A nanobody against the UspA domain-containing protein of Actinoplanes

Target sequence: MRTPTIVVGTDGAASGNEAVRWAAREAVRRDLTLQVVHVLDWDGGTSALAEFAGNNFALARELADIVAAAGVATAHDAAPEVEAEPLTLVGRPAARLLAAAERAELLVVGTHRRNRLAGLIFGSVSRRVARHAPCPVRVVEGSPNGDSVVTRRSIRGGT

Starting nanobody, numbered sequentially along the chain: QVQLQESGGGLVQPGGSLRLSCSASGSISSGTVMGWYRQALGKQRELVANIFSSGKTYYIDSVKGRFTISRDNAKNMVYLQMNSLKPEDTAVYFCNAYTYQSNADPIFRQYWGQGTQVTVSS

Modelled complex:
């Protein structure tokens, strides 16, 4: 049984903001709530928040909460009537997003389409999510009207 | 554009006190997080203390109870009161601002001052 919720992941960058805007409008259109998720990759060594915070987990968590809350504000700017809530998770981004979306109607993630073959190459998080998601996945590009890819969690073609 | 300027460094004896000041100018009225880092000779820069625009603070263990960070948002000032100074506090102290701008890419920007020398010696 699915909850009446769309889950959107945001990294707080421009591409993540586009994903949040799209998800907010979709949530209103489908009469669903929106969960805006930021995953703090504390142990992964590549998070700018974790790097800035050094050994200060409390500081990193406060910054991550700011990113999630700002995503809710972005959602309201795009769709004023959306019912949106922030959620900060700690761990590996793809794994935490997949868990948060376990019973969601839709999982929305952004992508960094900056290469010449943008339609064929996803970021590592969006690729892993699209491969393993327990619900439909929408990948939103940070470019104007970028193509969106709706990918089930299935990786096999059932020909 | 943000500019940060530190002042208040100097030479002090062990057990003494200093108060560092950092003025911020430019488009930032206050950083999301402002704070102080320090770099001792031959070491990497390390966090000392942070203060959020909300007033929440953080200190590293080695300075907790001795240093107090504060901010005056109206004046765009951040202060570090340093008491019970030890020789191991000797370093260049840098003011830092970490700002969140939801319309920017990247959404967090870091700004640094030029640094002010604190020397604790007998």
């Amino acid at each position: 049984m699915r909850t009446p919720t769309i889950v959107v992941g945001t990294d707080g960058a421009a591409s993540g903001n586009e994903a949040v805007r799209w998800a907010a409008r979709e949530a209103v259109r489908r009469d669903l709530t929106l969960q805006v998720v930021h995953v703090l990759d504390w142990d992964g060594g590549t998070s700018a928040l974790a790097e800035f915070a050094g050994n200060n987990f409390a500081l990193a968590r406060e910054l991550a909460d700011i990113v999630a809350a700002a995503g809710v504000a972005t959602a309201h700017d795009a769709a004023p009537e959306v019912e949106a809530e922030p959620l900060t998770l700690v761990g590996r981004p793809a794994a935490r997003l997949l868990a948060a979306a376990e019973r969601a109607e839709l999982l929305v993630v952004g992508t960094h389409r900056r290469n010449r073959l943008a339609g064929l190459i996803f970021g590592s998080v969006s690729r892993r999510v699209a491969r393993h998601a327990p619900c439909p996945v929408r990948v939103v590009e940070g470019s104007p009207n970028g193509d969106s890819v709706v990918t089930r969690r299935s990786i096999r073609g059932g020909t | 554009q943000v500019q940060l300027q530190e002042s208040g460094g100097g030479l002090v004896q062990p057990g003494g006190s200093l108060r560092l000041s950092c003025s911020a100018s430019g488009s930032i009225s206050s950083g999301t997080v402002m704070g102080w880092y320090r770099q001792a000779l031959g070491k990497q820069r390390e966090l000392v203390a942070n203060i959020f625009s909300s007033g929440k603070t953080y200190y590293i263990d080695s300075v907790k109870g001795r240093f107090t960070i504060s901010r005056d948002n109206a004046k765009n000032m951040v202060y570090l009161q340093m008491n019970s100074l030890k020789p191991e506090d000797t370093a260049v102290y840098f003011c830092n601002a970490y700002t969140y701008q939801s319309n920017a890419d990247p959404i967090f920007r870091q700004y640094w001052g030029q640094g002010t020398q604190v020397t604790v010696s007998s």

Every structure and binding outcome described here was computed rather than measured.

Step 1. With A104->G + I107->P, predicted affinity rose, and the pair entered the baseline. In the binder's CDR3 loop, proline lay against target G12 as isoleucine had, while glycine extended a faint contact with target A14 to G12 and A13. The contacts changed little, so loop shape may have mattered.

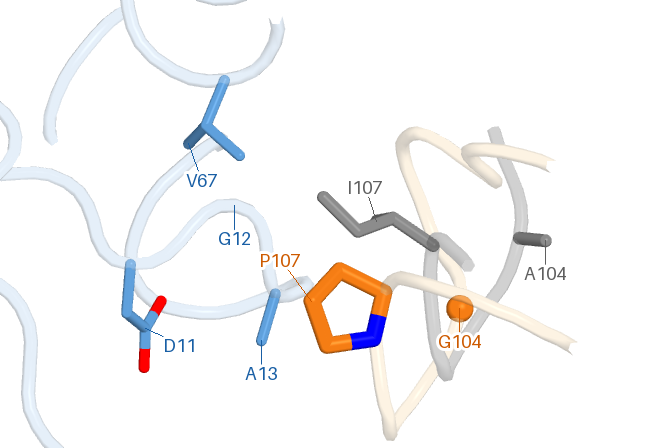
A104->G + I107->P near target D11, G12, A13 and V67, with old side chains gray, new ones orange and target residues blue. Each close-up shows one of several predicted models, with close polar atoms joined by dashes; the text goes by what most predictions agree on, which may be fewer bonds.

Step 2. S102->E + P107->S brought a large predicted loss. In the baseline, the backbone of S102 hydrogen-bonded to target N17, and P107 rested on target G12. The variant could not be placed reliably, leaving the cause unclear.

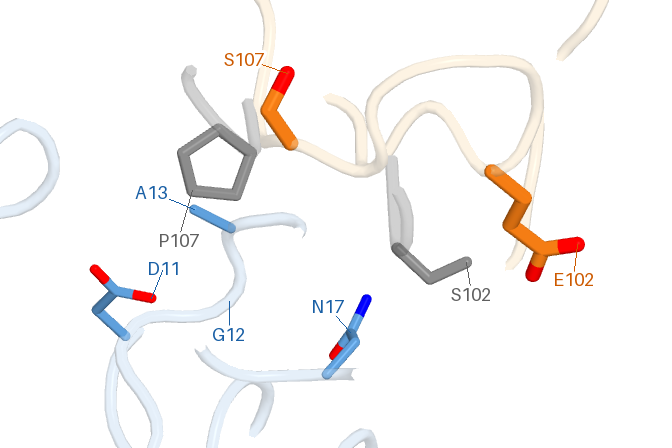
S102->E + P107->S beside target D11, G12, A13 and N17.

Step 3. After V33->Y + Y58->F, predicted affinity fell sharply. V33 in CDR1 had touched target L63, while Y58 in CDR2 had met target A58 and hydrogen-bonded to target E62. No dependable complex emerged, but crowding at 33 or removal of the hydroxyl at 58 could have contributed.

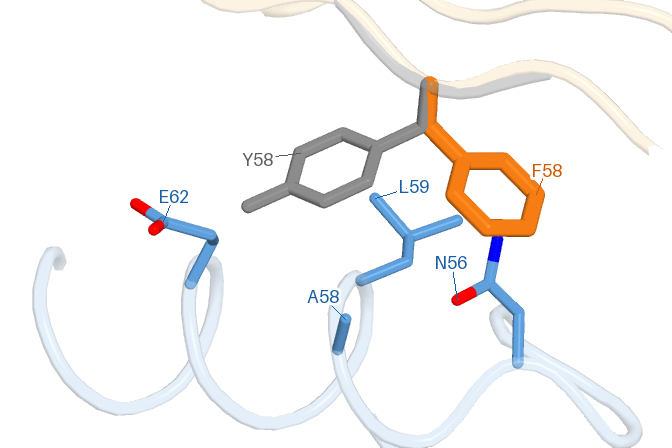
Y58->F, overlaid on the earlier pose, with target N56, A58, L59 and E62.

Step 4. V33->F + N50->L + N103->Y was expected to be a much weaker binder. The original residues had respectively contacted target L63, grazed L59 and hydrogen-bonded to N17. Bulkier, less polar replacements may not have fitted, though the binding geometry was too uncertain to tell.

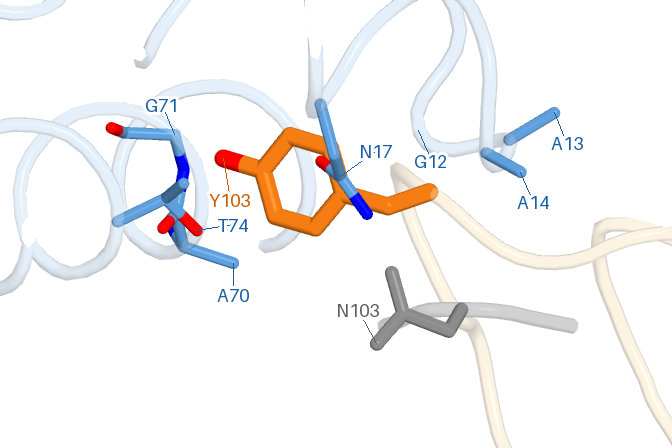
N103->Y, overlaid on the earlier pose, near target A14, N17 and A70.

Step 5. F52->I + G104->D left predicted affinity about level, and the baseline stood. The binder's F52 ring had covered target L59, E62 and I66, whereas isoleucine only skimmed the first two. Aspartate brushed target A14, and binder F108 lost target L63. A new backbone hydrogen bond between binder S102 and target A14 may have compensated.

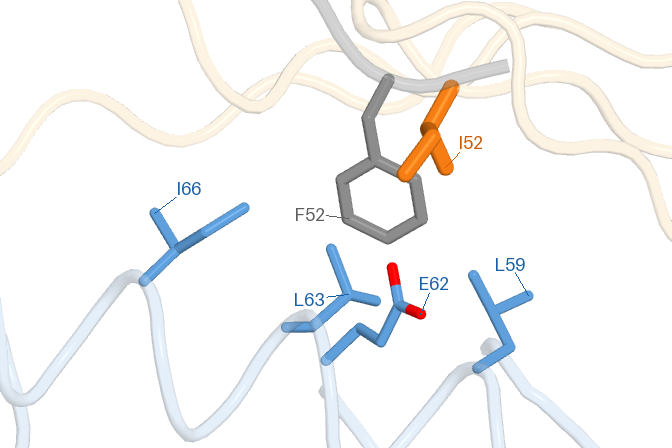
Binder F52->I facing target L59, E62, L63 and I66.

Step 6. Predicted affinity fell with N103->D + P107->V. Aspartate gave up asparagine's hydrogen bond to target N17 and scarcely reached target A14, while valine kept target G12 and added A13. The missing bond, or the loss of proline's backbone restraint, may have outweighed that extra contact.

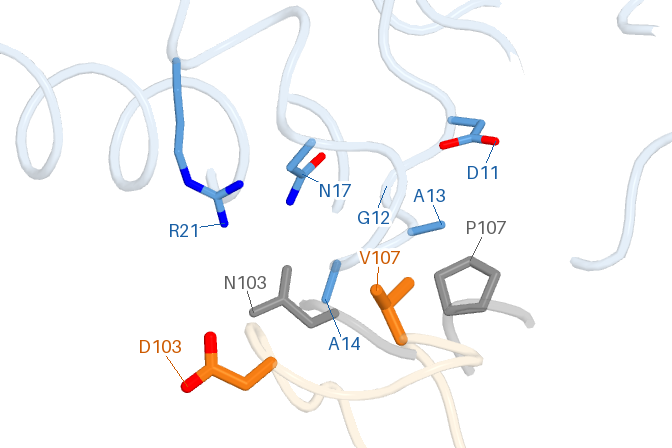
N103->D + P107->V near target G12, A13, A14 and N17.

Step 7. Y100->H + F108->I produced a predicted loss. In CDR3, histidine kept the hydrogen bond to the target's G12 backbone and the contact with A70, but lost I66. Isoleucine held target L49 and L63 but lost V67, and binder K56 stopped packing against target E62. The smaller side chains probably covered this hydrophobic surface less fully.

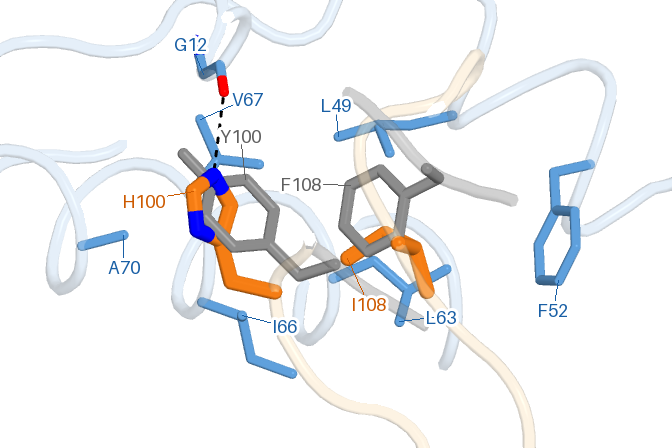
Y100->H + F108->I among target G12, L49, L63, I66, V67 and A70.

Step 8. With Y98->R + Q101->W + S102->V, predicted affinity fell steeply. Y98 had leaned on target F52 and L63, Q101 had lacked a steady partner, and the S102 backbone had bonded to target N17. The new contacts could not be established, but a charge at 98 plausibly suited its nonpolar neighbors poorly.

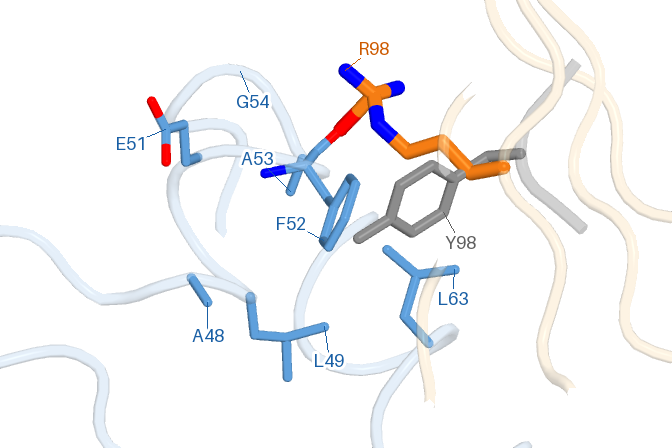
Y98->R near target L49, E51, F52 and L63.

Step 9. G31->Y + P106->F gave a predicted gain and joined the baseline. Neither original residue had engaged the target consistently. Now tyrosine in CDR1 lay against target I66 and A70, phenylalanine in CDR3 met target A48, L49 and F52, and binder P107 also reached target V67. The rings apparently widened the hydrophobic contact with the target's helices.

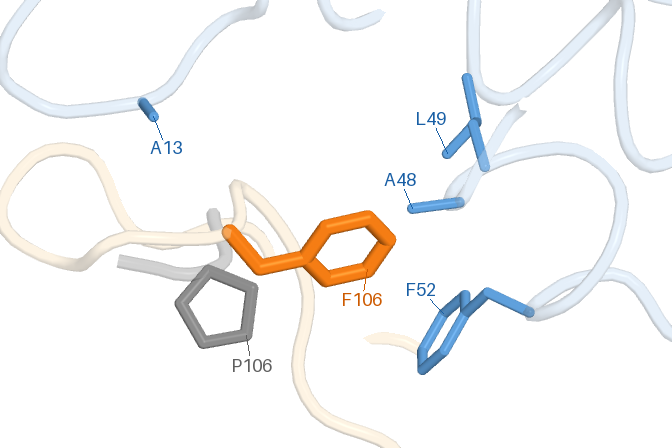
P106->F beside target A13, A48, L49 and F52.

Step 10. D105->V + F108->T was expected to be a far weaker binder. D105 had only grazed target A13, but F108 had nestled among target L49, F52, L63, I66 and V67. No reliable arrangement was found, although a small polar threonine seemed an unlikely match for that patch.

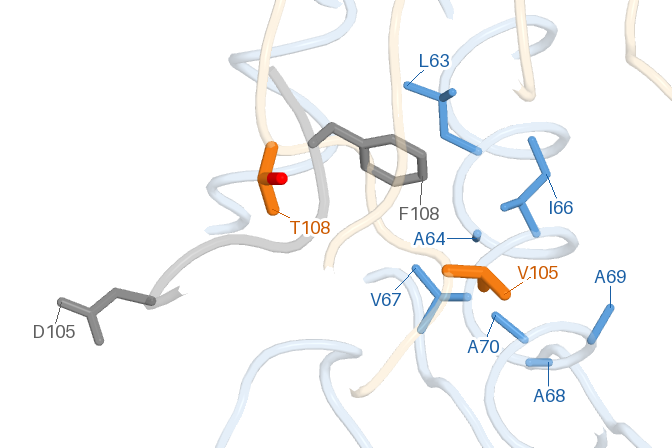
D105->V + F108->T, overlaid on the earlier pose, with target L63, I66, V67 and A70.

Step 11. K56->N + Y100->L + S102->F made little difference to predicted affinity and was not kept. Asparagine traded lysine's salt bridge with target E62 for a hydrogen bond. Leucine touched target I66 as well as A70, and binder Y58 gained packing and a hydrogen bond with target N56. F102 retained the bond to target N17, which relied on the binder's backbone.

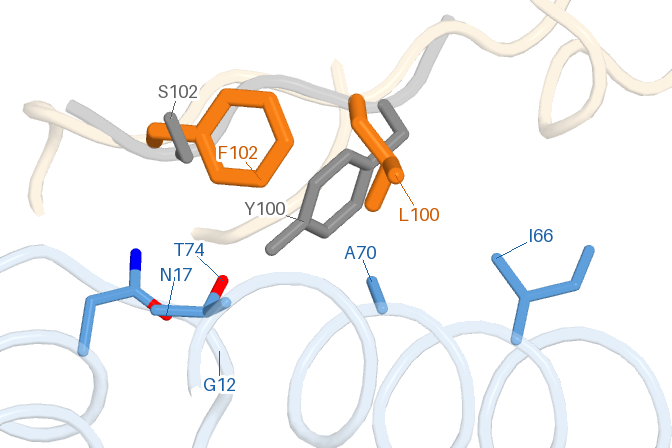
Y100->L + S102->F near target G12, N17, I66 and A70.

Step 12. Predicted affinity held steady with Y31->H + N50->F, leaving the baseline unchanged. Histidine retained target I66 but lost A70. In CDR2, phenylalanine turned a glancing contact with target L59 into packing against A58 and L59, while binder L47 and Y58 engaged target N56. These changes may have canceled out.

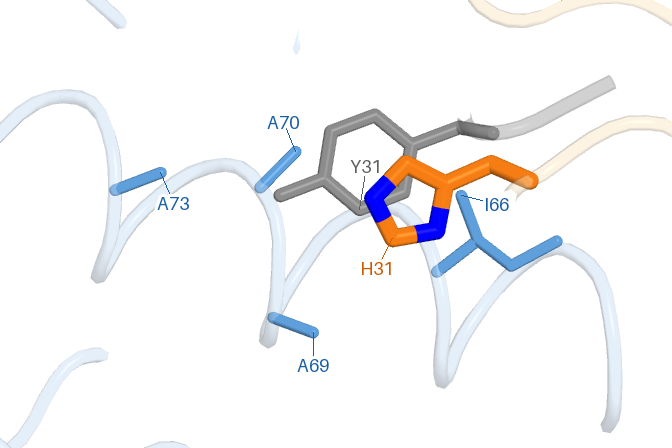
Y31->H facing target I66, A69, A70 and A73.

Step 13. Y58->N + Y98->F + S102->G was expected to be a stronger binder and became the baseline. Asparagine kept target A58 and hydrogen-bonded to target N56, while phenylalanine preserved tyrosine's contacts with target F52, L59 and L63. Glycine kept the bond to target N17 and added a backbone-to-backbone bond with target A14, perhaps through its flexibility. Binder L47 also met target N56, and binder Y100 bonded to target N17.

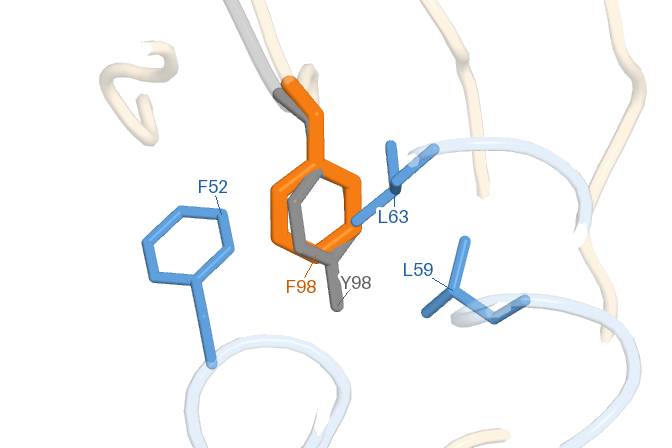
Y98->F against target F52, L59 and L63.

Step 14. N58->I + F98->Y left predicted affinity essentially unchanged and was not adopted. Isoleucine exchanged the bond to target N56 for contact with L59, and tyrosine lost target L63. Binder L47 left target N56, while binder K56 formed a salt bridge with target E62. This tolerance hinted that G102 had helped in the previous step, without isolating it.

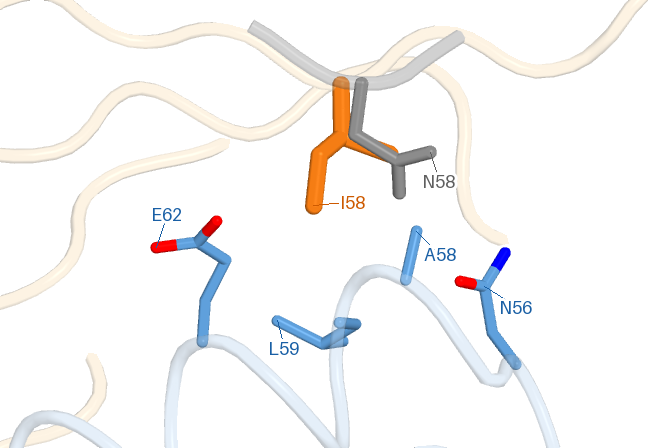
N58->I beside target N56, A58, L59 and E62.

Step 15. N103->M + F108->L led to a large predicted loss. Methionine, like asparagine, only skimmed target A14. Leucine kept target L49, F52 and L63 but missed I66 and V67, suggesting that reach mattered alongside hydrophobicity. Binder N50 also lost target L59, and binder G102 lost its bond to target A14.

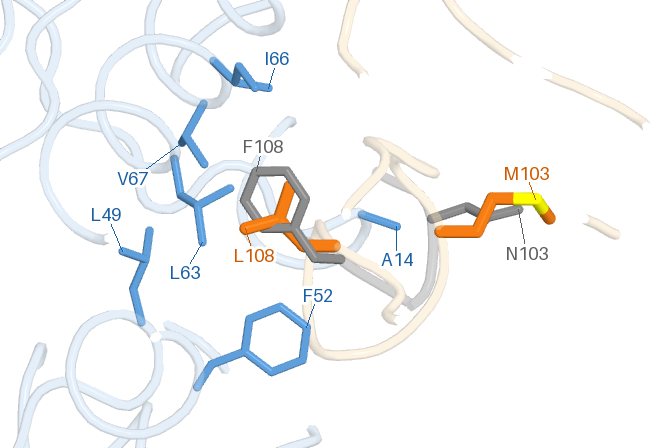
N103->M + F108->L among target A14, L49, F52, L63, I66 and V67.

Step 16. With F52->R + Y100->L + N103->H, predicted affinity fell greatly. Binder F52 had contacted target L59 and E62, Y100 had bonded to target G12 and N17 while covering I66 and A70, and N103 had brushed target A14. The variant had no trustworthy placement to explain the result, and L100 had been tolerated in a different combination in step 11.

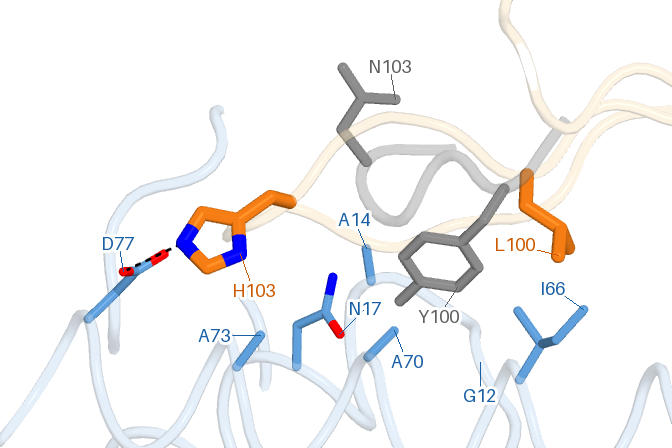
Y100->L + N103->H near target G12, A14, N17, I66 and A70.

The best design came from step 13 and was expected to be a much stronger binder than the start. It carried G31->Y + Y58->N + Y98->F + S102->G + A104->G + P106->F + I107->P.

Final sequence: QVQLQESGGGLVQPGGSLRLSCSASGSISSYTVMGWYRQALGKQRELVANIFSSGKTNYIDSVKGRFTISRDNAKNMVYLQMNSLKPEDTAVYFCNAFTYQGNGDFPFRQYWGQGTQVTVSS

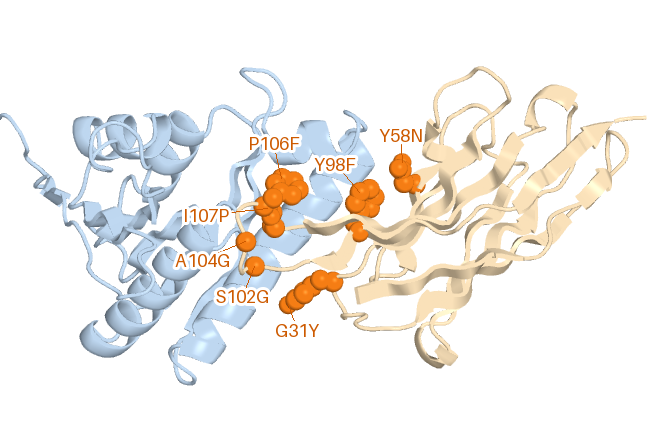
The final complex, with the target pale blue, the binder pale orange and side chains that differ from the start as orange spheres.

The predictions favored aromatic coverage of the target's hydrophobic helices, particularly L49, F52, L59, L63, I66, V67 and A70. Binder F108 sat at the center, supported by Y31, F52, F98, Y100 and F106. Around that patch, they favored glycines at binder 102 and 104, whose backbones bonded to target A14, proline at 107 against target G12, and asparagine at 58 facing target N56. Some combinations tolerated binder H31, I52, I58, Y98, L100 or F102.

The predictions argued against smaller side chains at binder 108, bulky rings at 33, arginine at 52 or 98, and replacing N103 or P107. Because every step combined substitutions, each of these preferences remained an inference.